# Reviewing a nanobody against the bacterial ATP synthase epsilon chain

A binder at this site must cover nonpolar side chains on exposed β-strands while accommodating the acidic groups around them. Burying hydrocarbon is generally favorable, but burying a carboxylate without a partner is costly. The target is the epsilon chain of bacterial ATP synthase, and the binder is a 122-residue nanobody.

Target sequence: MAALQVELVAADRKVWEGEASQVSARSVEGDLGVLPGHQPMLCVLAEGEVRINSGGWRTATVDGGFMSVDHDRVTIVAETVDAAGMGS

Starting nanobody: QVQLVETGGGLVQAGGSLRLSCAASGNLSLILRIGWYRQAPGKQRELVAAIKLYGRLIYADSVQGRFTISRDNAKNAVYLQMNSLTPEDTAVYFCNAGKINDPRLSEIVDYWGQGTQVTVSS

Predicted complex (target, then binder):
Amino acid sequence: MAALQVELVAADRKVWEGEASQVSARSVEGDLGVLPGHQPMLCVLAEGEVRINSGGWRTATVDGGFMSVDHDRVTIVAETVDAAGMGS
Amino acid sequence: QVQLVETGGGLVQAGGSLRLSCAASGNLSLILRIGWYRQAPGKQRELVAAIKLYGRLIYADSVQGRFTISRDNAKNAVYLQMNSLTPEDTAVYFCNAGKINDPRLSEIVDYWGQGTQVTVSS
């Protein structure tokens, strides 16, 4: 089963990392989703939710940022992340 | 590599105005935040004003309504217009940028200028 390798990083800490089947986020051009096999992409995120499906949906709120996708690695970097919904 | 150079500091009477400039050079892609911090003697460095992604502006409560941050992308410059200055605004003002050098490395890096002194006399 193909999986994404995901890191969610704030200015002050690494907020979450793990495998996921899907990531969704709000870009400035609309909502988007990433699945395994997604072509390389760098997009600018609007303020809003980042959702990560890793044994269930986990949700964080970012104040804008960048999302990089490359060979099933998804890196999300934002200055501020509210991670109350990420669990552990 | 980002270099930030501040100009425009100096001595000014209370109630006066100054305009600080920050010239940015180097690799200016992927900036999350650019703006100004200040540090008075014996105090911690504090945020004054910043421009975040999509032009969102933030200001410290103590400067709201008196200071204005702006940006000229053609010149790669960030400005801080400071009006109605008081002695409590006396500090070294630093330009700061927070950016990602390589988005695959998941790392935010801060760059700082050397600072410019602002002194407000009563």

All structures and effects described here come from computational predictions of the interface, not from measurement. Numbering runs sequentially along each chain rather than by an antibody scheme. Each trial is compared with the reference, the best design up to that point.

## 1. I31V

The binder's I31, in CDR1, only grazes target F66. Shortening it to valine leaves predicted binding about the same. Valine is just as peripheral, so the missing methyl group probably contributes little, and I31 stays.

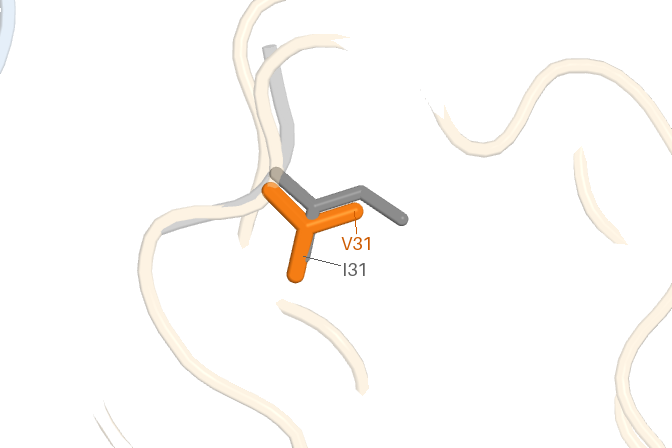
I31V, with no target residue near enough to draw; close-ups show old side chains in gray, new ones in orange and target residues in blue. Dashes in these pictures mark polar contacts in a single prediction; the description keeps to bonds found in a majority of the models.

## 2. R33S

Serine replaces R33 in CDR1, which lies against target E79 and forms a salt bridge with it. The predicted effect is negative, and the complex cannot be placed reliably. Serine is short and uncharged, so it presumably cannot stand in as the carboxylate's partner.

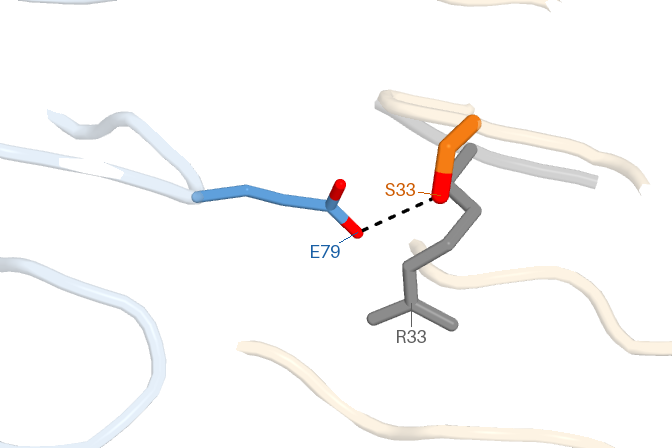
R33S beside target E79.

## 3. G98R

G98, in CDR3, has no consistent contact with the target. With arginine here, the nanobody is predicted to bind more tightly. R98 adds a salt bridge to target E79, which likely outweighs binder L32 losing touch with target G65. G98R enters the reference.

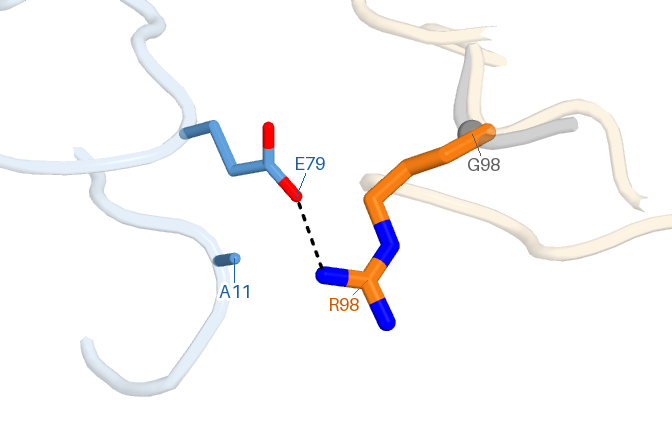
G98R with target A11 and E79.

## 4. Y54W

Y54, in CDR2, touches target V28, V44, L45 and A46 and hydrogen-bonds to the backbone of the last two. Tryptophan makes no appreciable difference in silico. It keeps the V28 and V44 contacts and the bond to L45, apparently an even trade. The reference retains tyrosine.

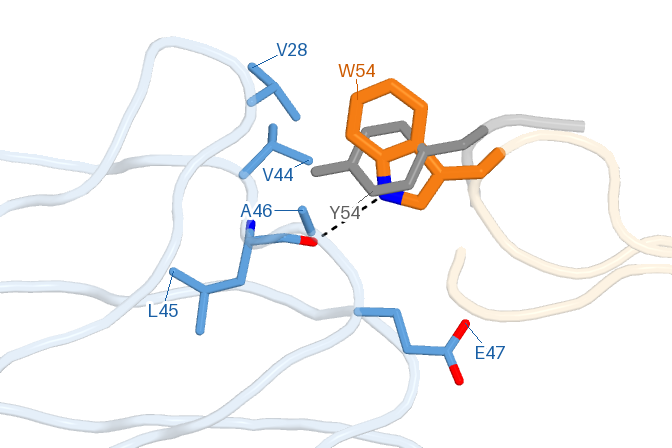
Y54W among target V28, V44, L45, A46 and E47.

## 5. L30F/R33Y

Two CDR1 residues become aromatic: L30, which rests on target F66, and R33, which pairs with target E79. Predicted binding is much weaker, with no dependable binding geometry. Lost charge and added bulk could both matter, but this trial cannot separate them.

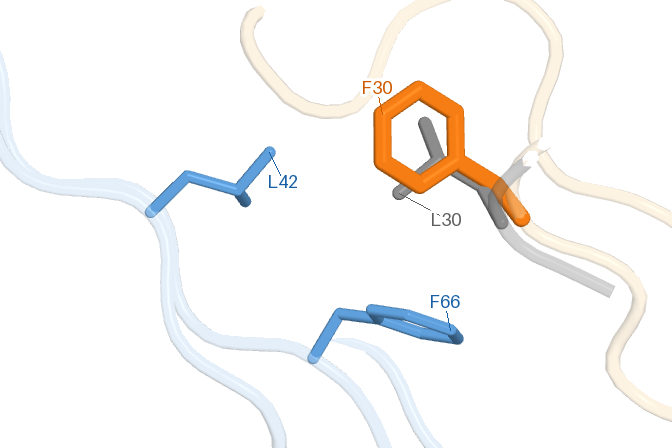
L30F, one of the two changes, with target L42 and F66.

## 6. I108T

Threonine replaces I108, a CDR3 residue that covers target A11 and V77. The variant underperforms badly in silico, and its placement becomes uncertain. Threonine keeps the β-branch but is smaller and carries a hydroxyl, probably a poor match for this nonpolar patch.

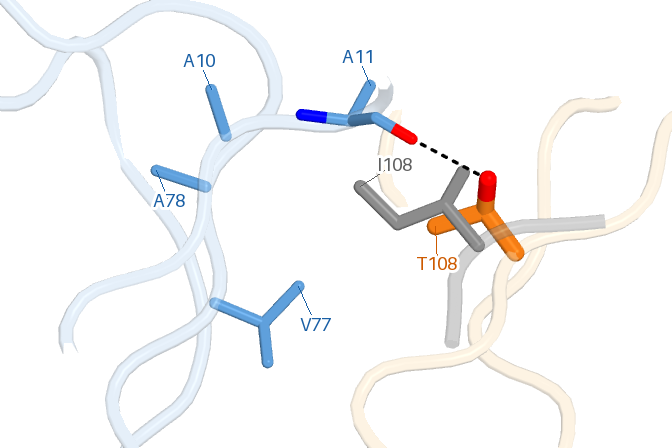
I108T with target A10, A11, V77 and A78.

## 7. L30I/L32S

Both of these CDR1 leucines lean on target F66; one becomes its isomer and the other a small polar residue. The predicted effect is strongly negative, and no trustworthy complex emerges. Poorer coverage of the ring is a plausible cause, though either change could be responsible.

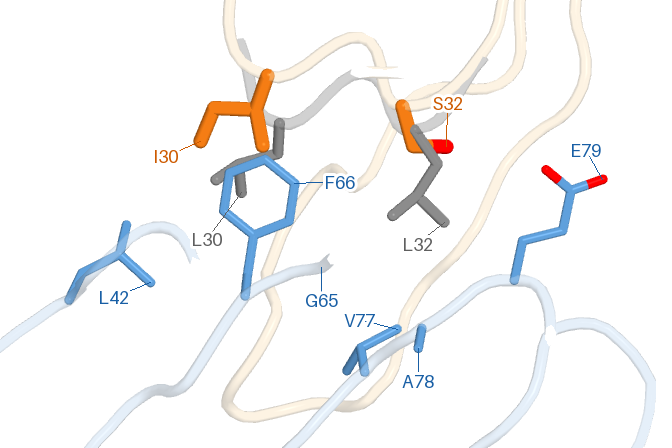
L30I/L32S with target L42, G65, F66, V77, A78 and E79.

## 8. L30I

Here only binder L30 changes, at its contact with target F66. Predicted binding weakens, though less than with the preceding pair, and the docking is again uncertain. Isoleucine is similarly hydrophobic but branches closer to the backbone, suggesting that shape matters here.

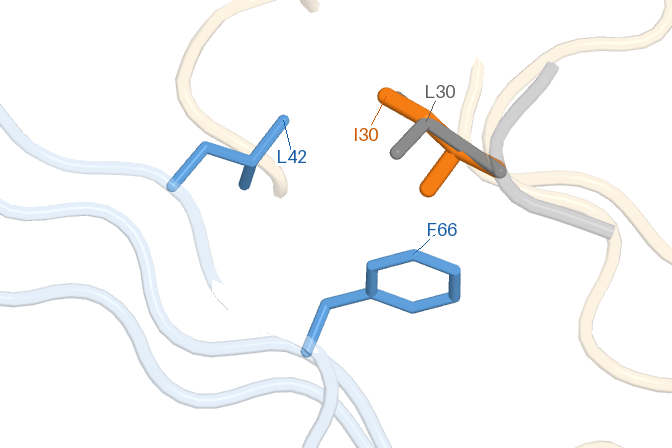
L30I next to target L42 and F66.

## 9. L32I

The same exchange is made at binder L32, the other leucine against target F66. This design is predicted to bind more weakly. I32 still meets F66 and also touches target E79, while binder L53 gains contact with target V44 and binder R56 a salt bridge to target E47. These gains do not explain the decline, though crowding near E79 is one possibility.

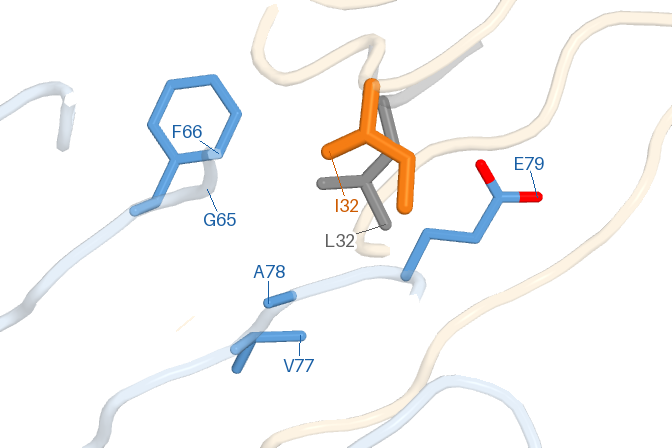
L32I with target G65, F66, V77, A78 and E79.

## 10. R98Y/I100M

In CDR3, tyrosine replaces R98, a partner of target E79, and methionine replaces I100, which sits against target F66 and V77. Predicted binding falls sharply, leaving no credible arrangement of the two chains. Tyrosine cannot form the salt bridge and methionine is more flexible, but their separate costs are unknown.

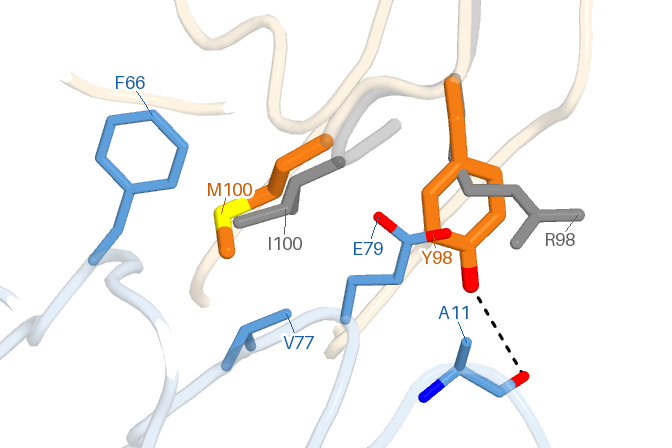
R98Y/I100M with target A11, F66, V77 and E79.

## 11. L32I/R33K

These conservative changes affect binder L32, against target F66, and R33, paired with target E79. Together they underperform in silico. I32 touches both F66 and E79, and K33 preserves the salt bridge. Since L32I is unfavorable alone, the decline cannot be pinned on lysine.

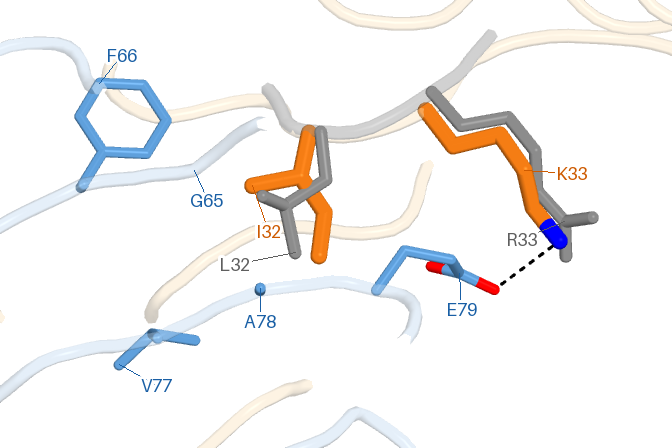
L32I/R33K with target G65, F66, V77, A78 and E79.

## 12. L32G

Glycine removes the side chain that binder L32 sets against target F66. The nanobody is predicted to bind far more weakly and has no well-defined position on the target. The change probably uncovers part of the ring and may also loosen CDR1.

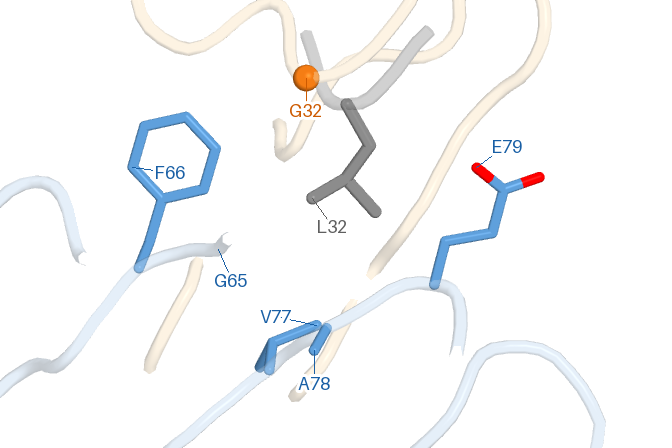
L32G with target G65, F66, V77, A78 and E79.

## 13. Y54L

Leucine replaces binder Y54, which contacts target V28, V44, L45 and A46 and hydrogen-bonds to the backbone there. The predicted effect is strongly positive, and Y54L joins the reference. L54 makes neither hydrogen bond and nestles against target A46 and G64, while binder L53 trades G64 for target V44. A smaller side chain may let CDR2 seat better than either aromatic allows.

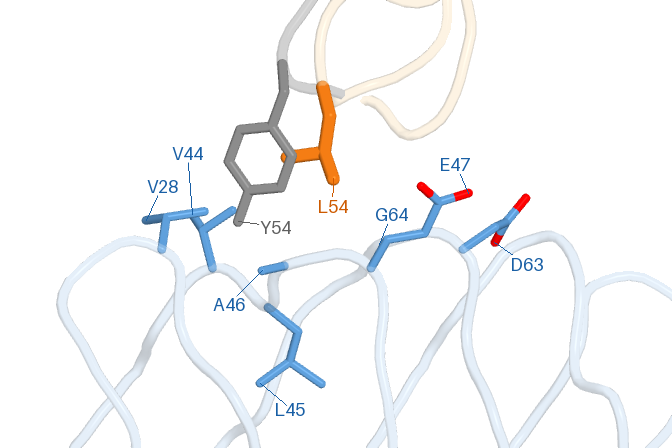
Y54L among target V28, V44, L45, A46, E47, D63 and G64.

## 14. I100V

Binder I100, against target F66 and V77, is trimmed to valine. Predicted binding is stronger, so the change is carried forward. V100 touches the same residues, leaving the gain unexplained by contacts alone; it may simply fit with less strain.

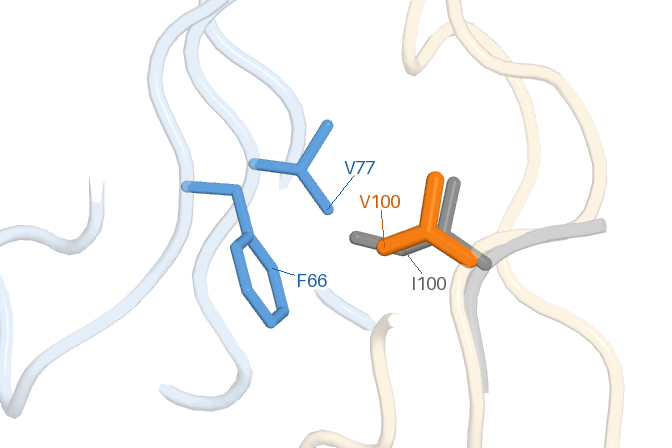
I100V against target F66 and V77.

## 15. P103E/S106N

In the reference's CDR3, the backbone of P103 hydrogen-bonds to target S68, and S106 just brushes target E7, V9 and T75. Changing them to glutamate and asparagine outperforms the reference in silico, and both changes are kept. E103 makes no lasting contact, whereas N106 lies against E7 and hydrogen-bonds to it. That bond may help, as may removing proline's constraint, but neither change is tested alone.

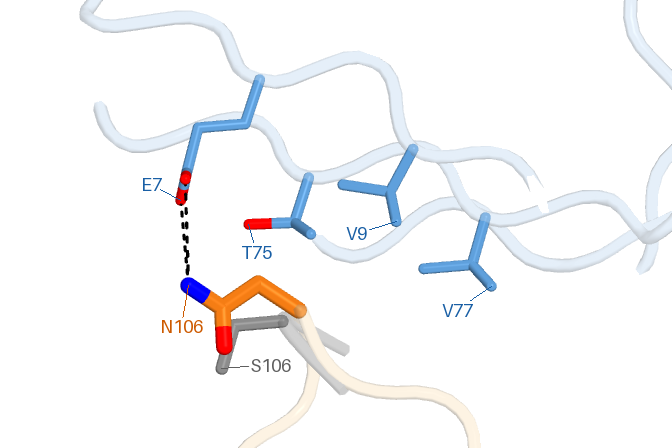
S106N, one of the two changes, with target E7, V9, T75 and V77.

## 16. L53A

Alanine replaces L53 in CDR2, which spans target V44, G65 and F66. Predicted binding is weaker. A53 no longer keeps contact with the target, and binder L54 loses its touch on target E47. A lone methyl group is likely too short to cover this surface.

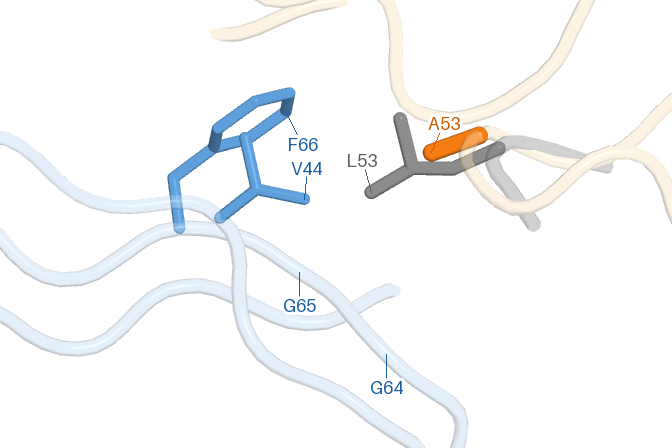
L53A with target V44, G64, G65 and F66.

## 17. L105F

L105, in CDR3, only skims target S68, T75 and V77. With phenylalanine, the predicted effect is neutral, so leucine stays. The ring contacts all three, plus target L42, F66 and M67, and it is unclear why this broader coverage brings no gain.

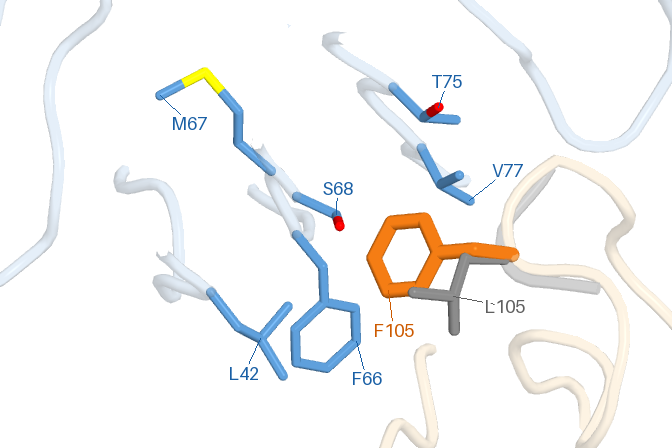
L105F with target L42, F66, M67, S68, T75 and V77.

## The resulting design

The best design comes from trial 15 and carries Y54L/G98R/I100V/P103E/S106N. It is predicted to bind much more tightly than the starting nanobody, with a confidently modelled interface.

Final nanobody: QVQLVETGGGLVQAGGSLRLSCAASGNLSLILRIGWYRQAPGKQRELVAAIKLLGRLIYADSVQGRFTISRDNAKNAVYLQMNSLTPEDTAVYFCNARKVNDERLNEIVDYWGQGTQVTVSS

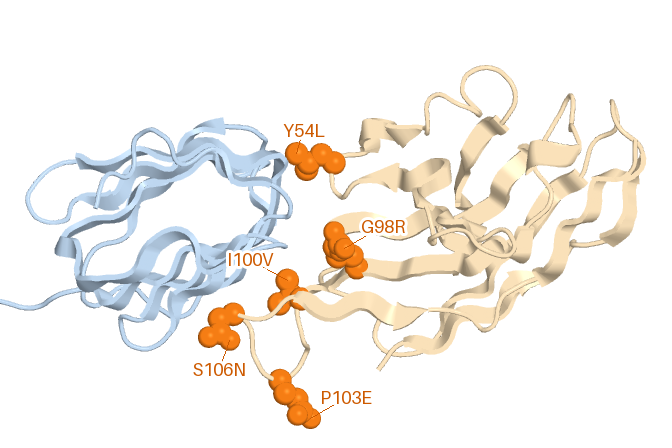
The whole final complex, with the target in pale blue, the binder in pale orange and side chains that differ from the start as orange spheres.

## What this target wants

The predictions favor well-fitted aliphatic side chains around target F66 and V77: leucine at binder positions 30, 32 and 53, valine at 100 and isoleucine at 108. Beside target A46 and G64, they prefer leucine at binder position 54 to tyrosine or tryptophan, despite the aromatics' hydrogen bonds.

They also favor positive partners for the acidic rim, especially binder R33 and R98 at target E79. Binder K52 pairs with target D63 and E79, and binder R56 with target E47, though neither is varied. Binder N106 offers target E7 a hydrogen bond, but its support comes only in combination with E103.

The changes to avoid, on these predictions, are isoleucine at binder positions 30 and 32, small or polar replacements at 32, 53 and 108, and loss of charge facing target E79. Extra contacts alone, as at binder position 105, do not guarantee stronger predicted binding.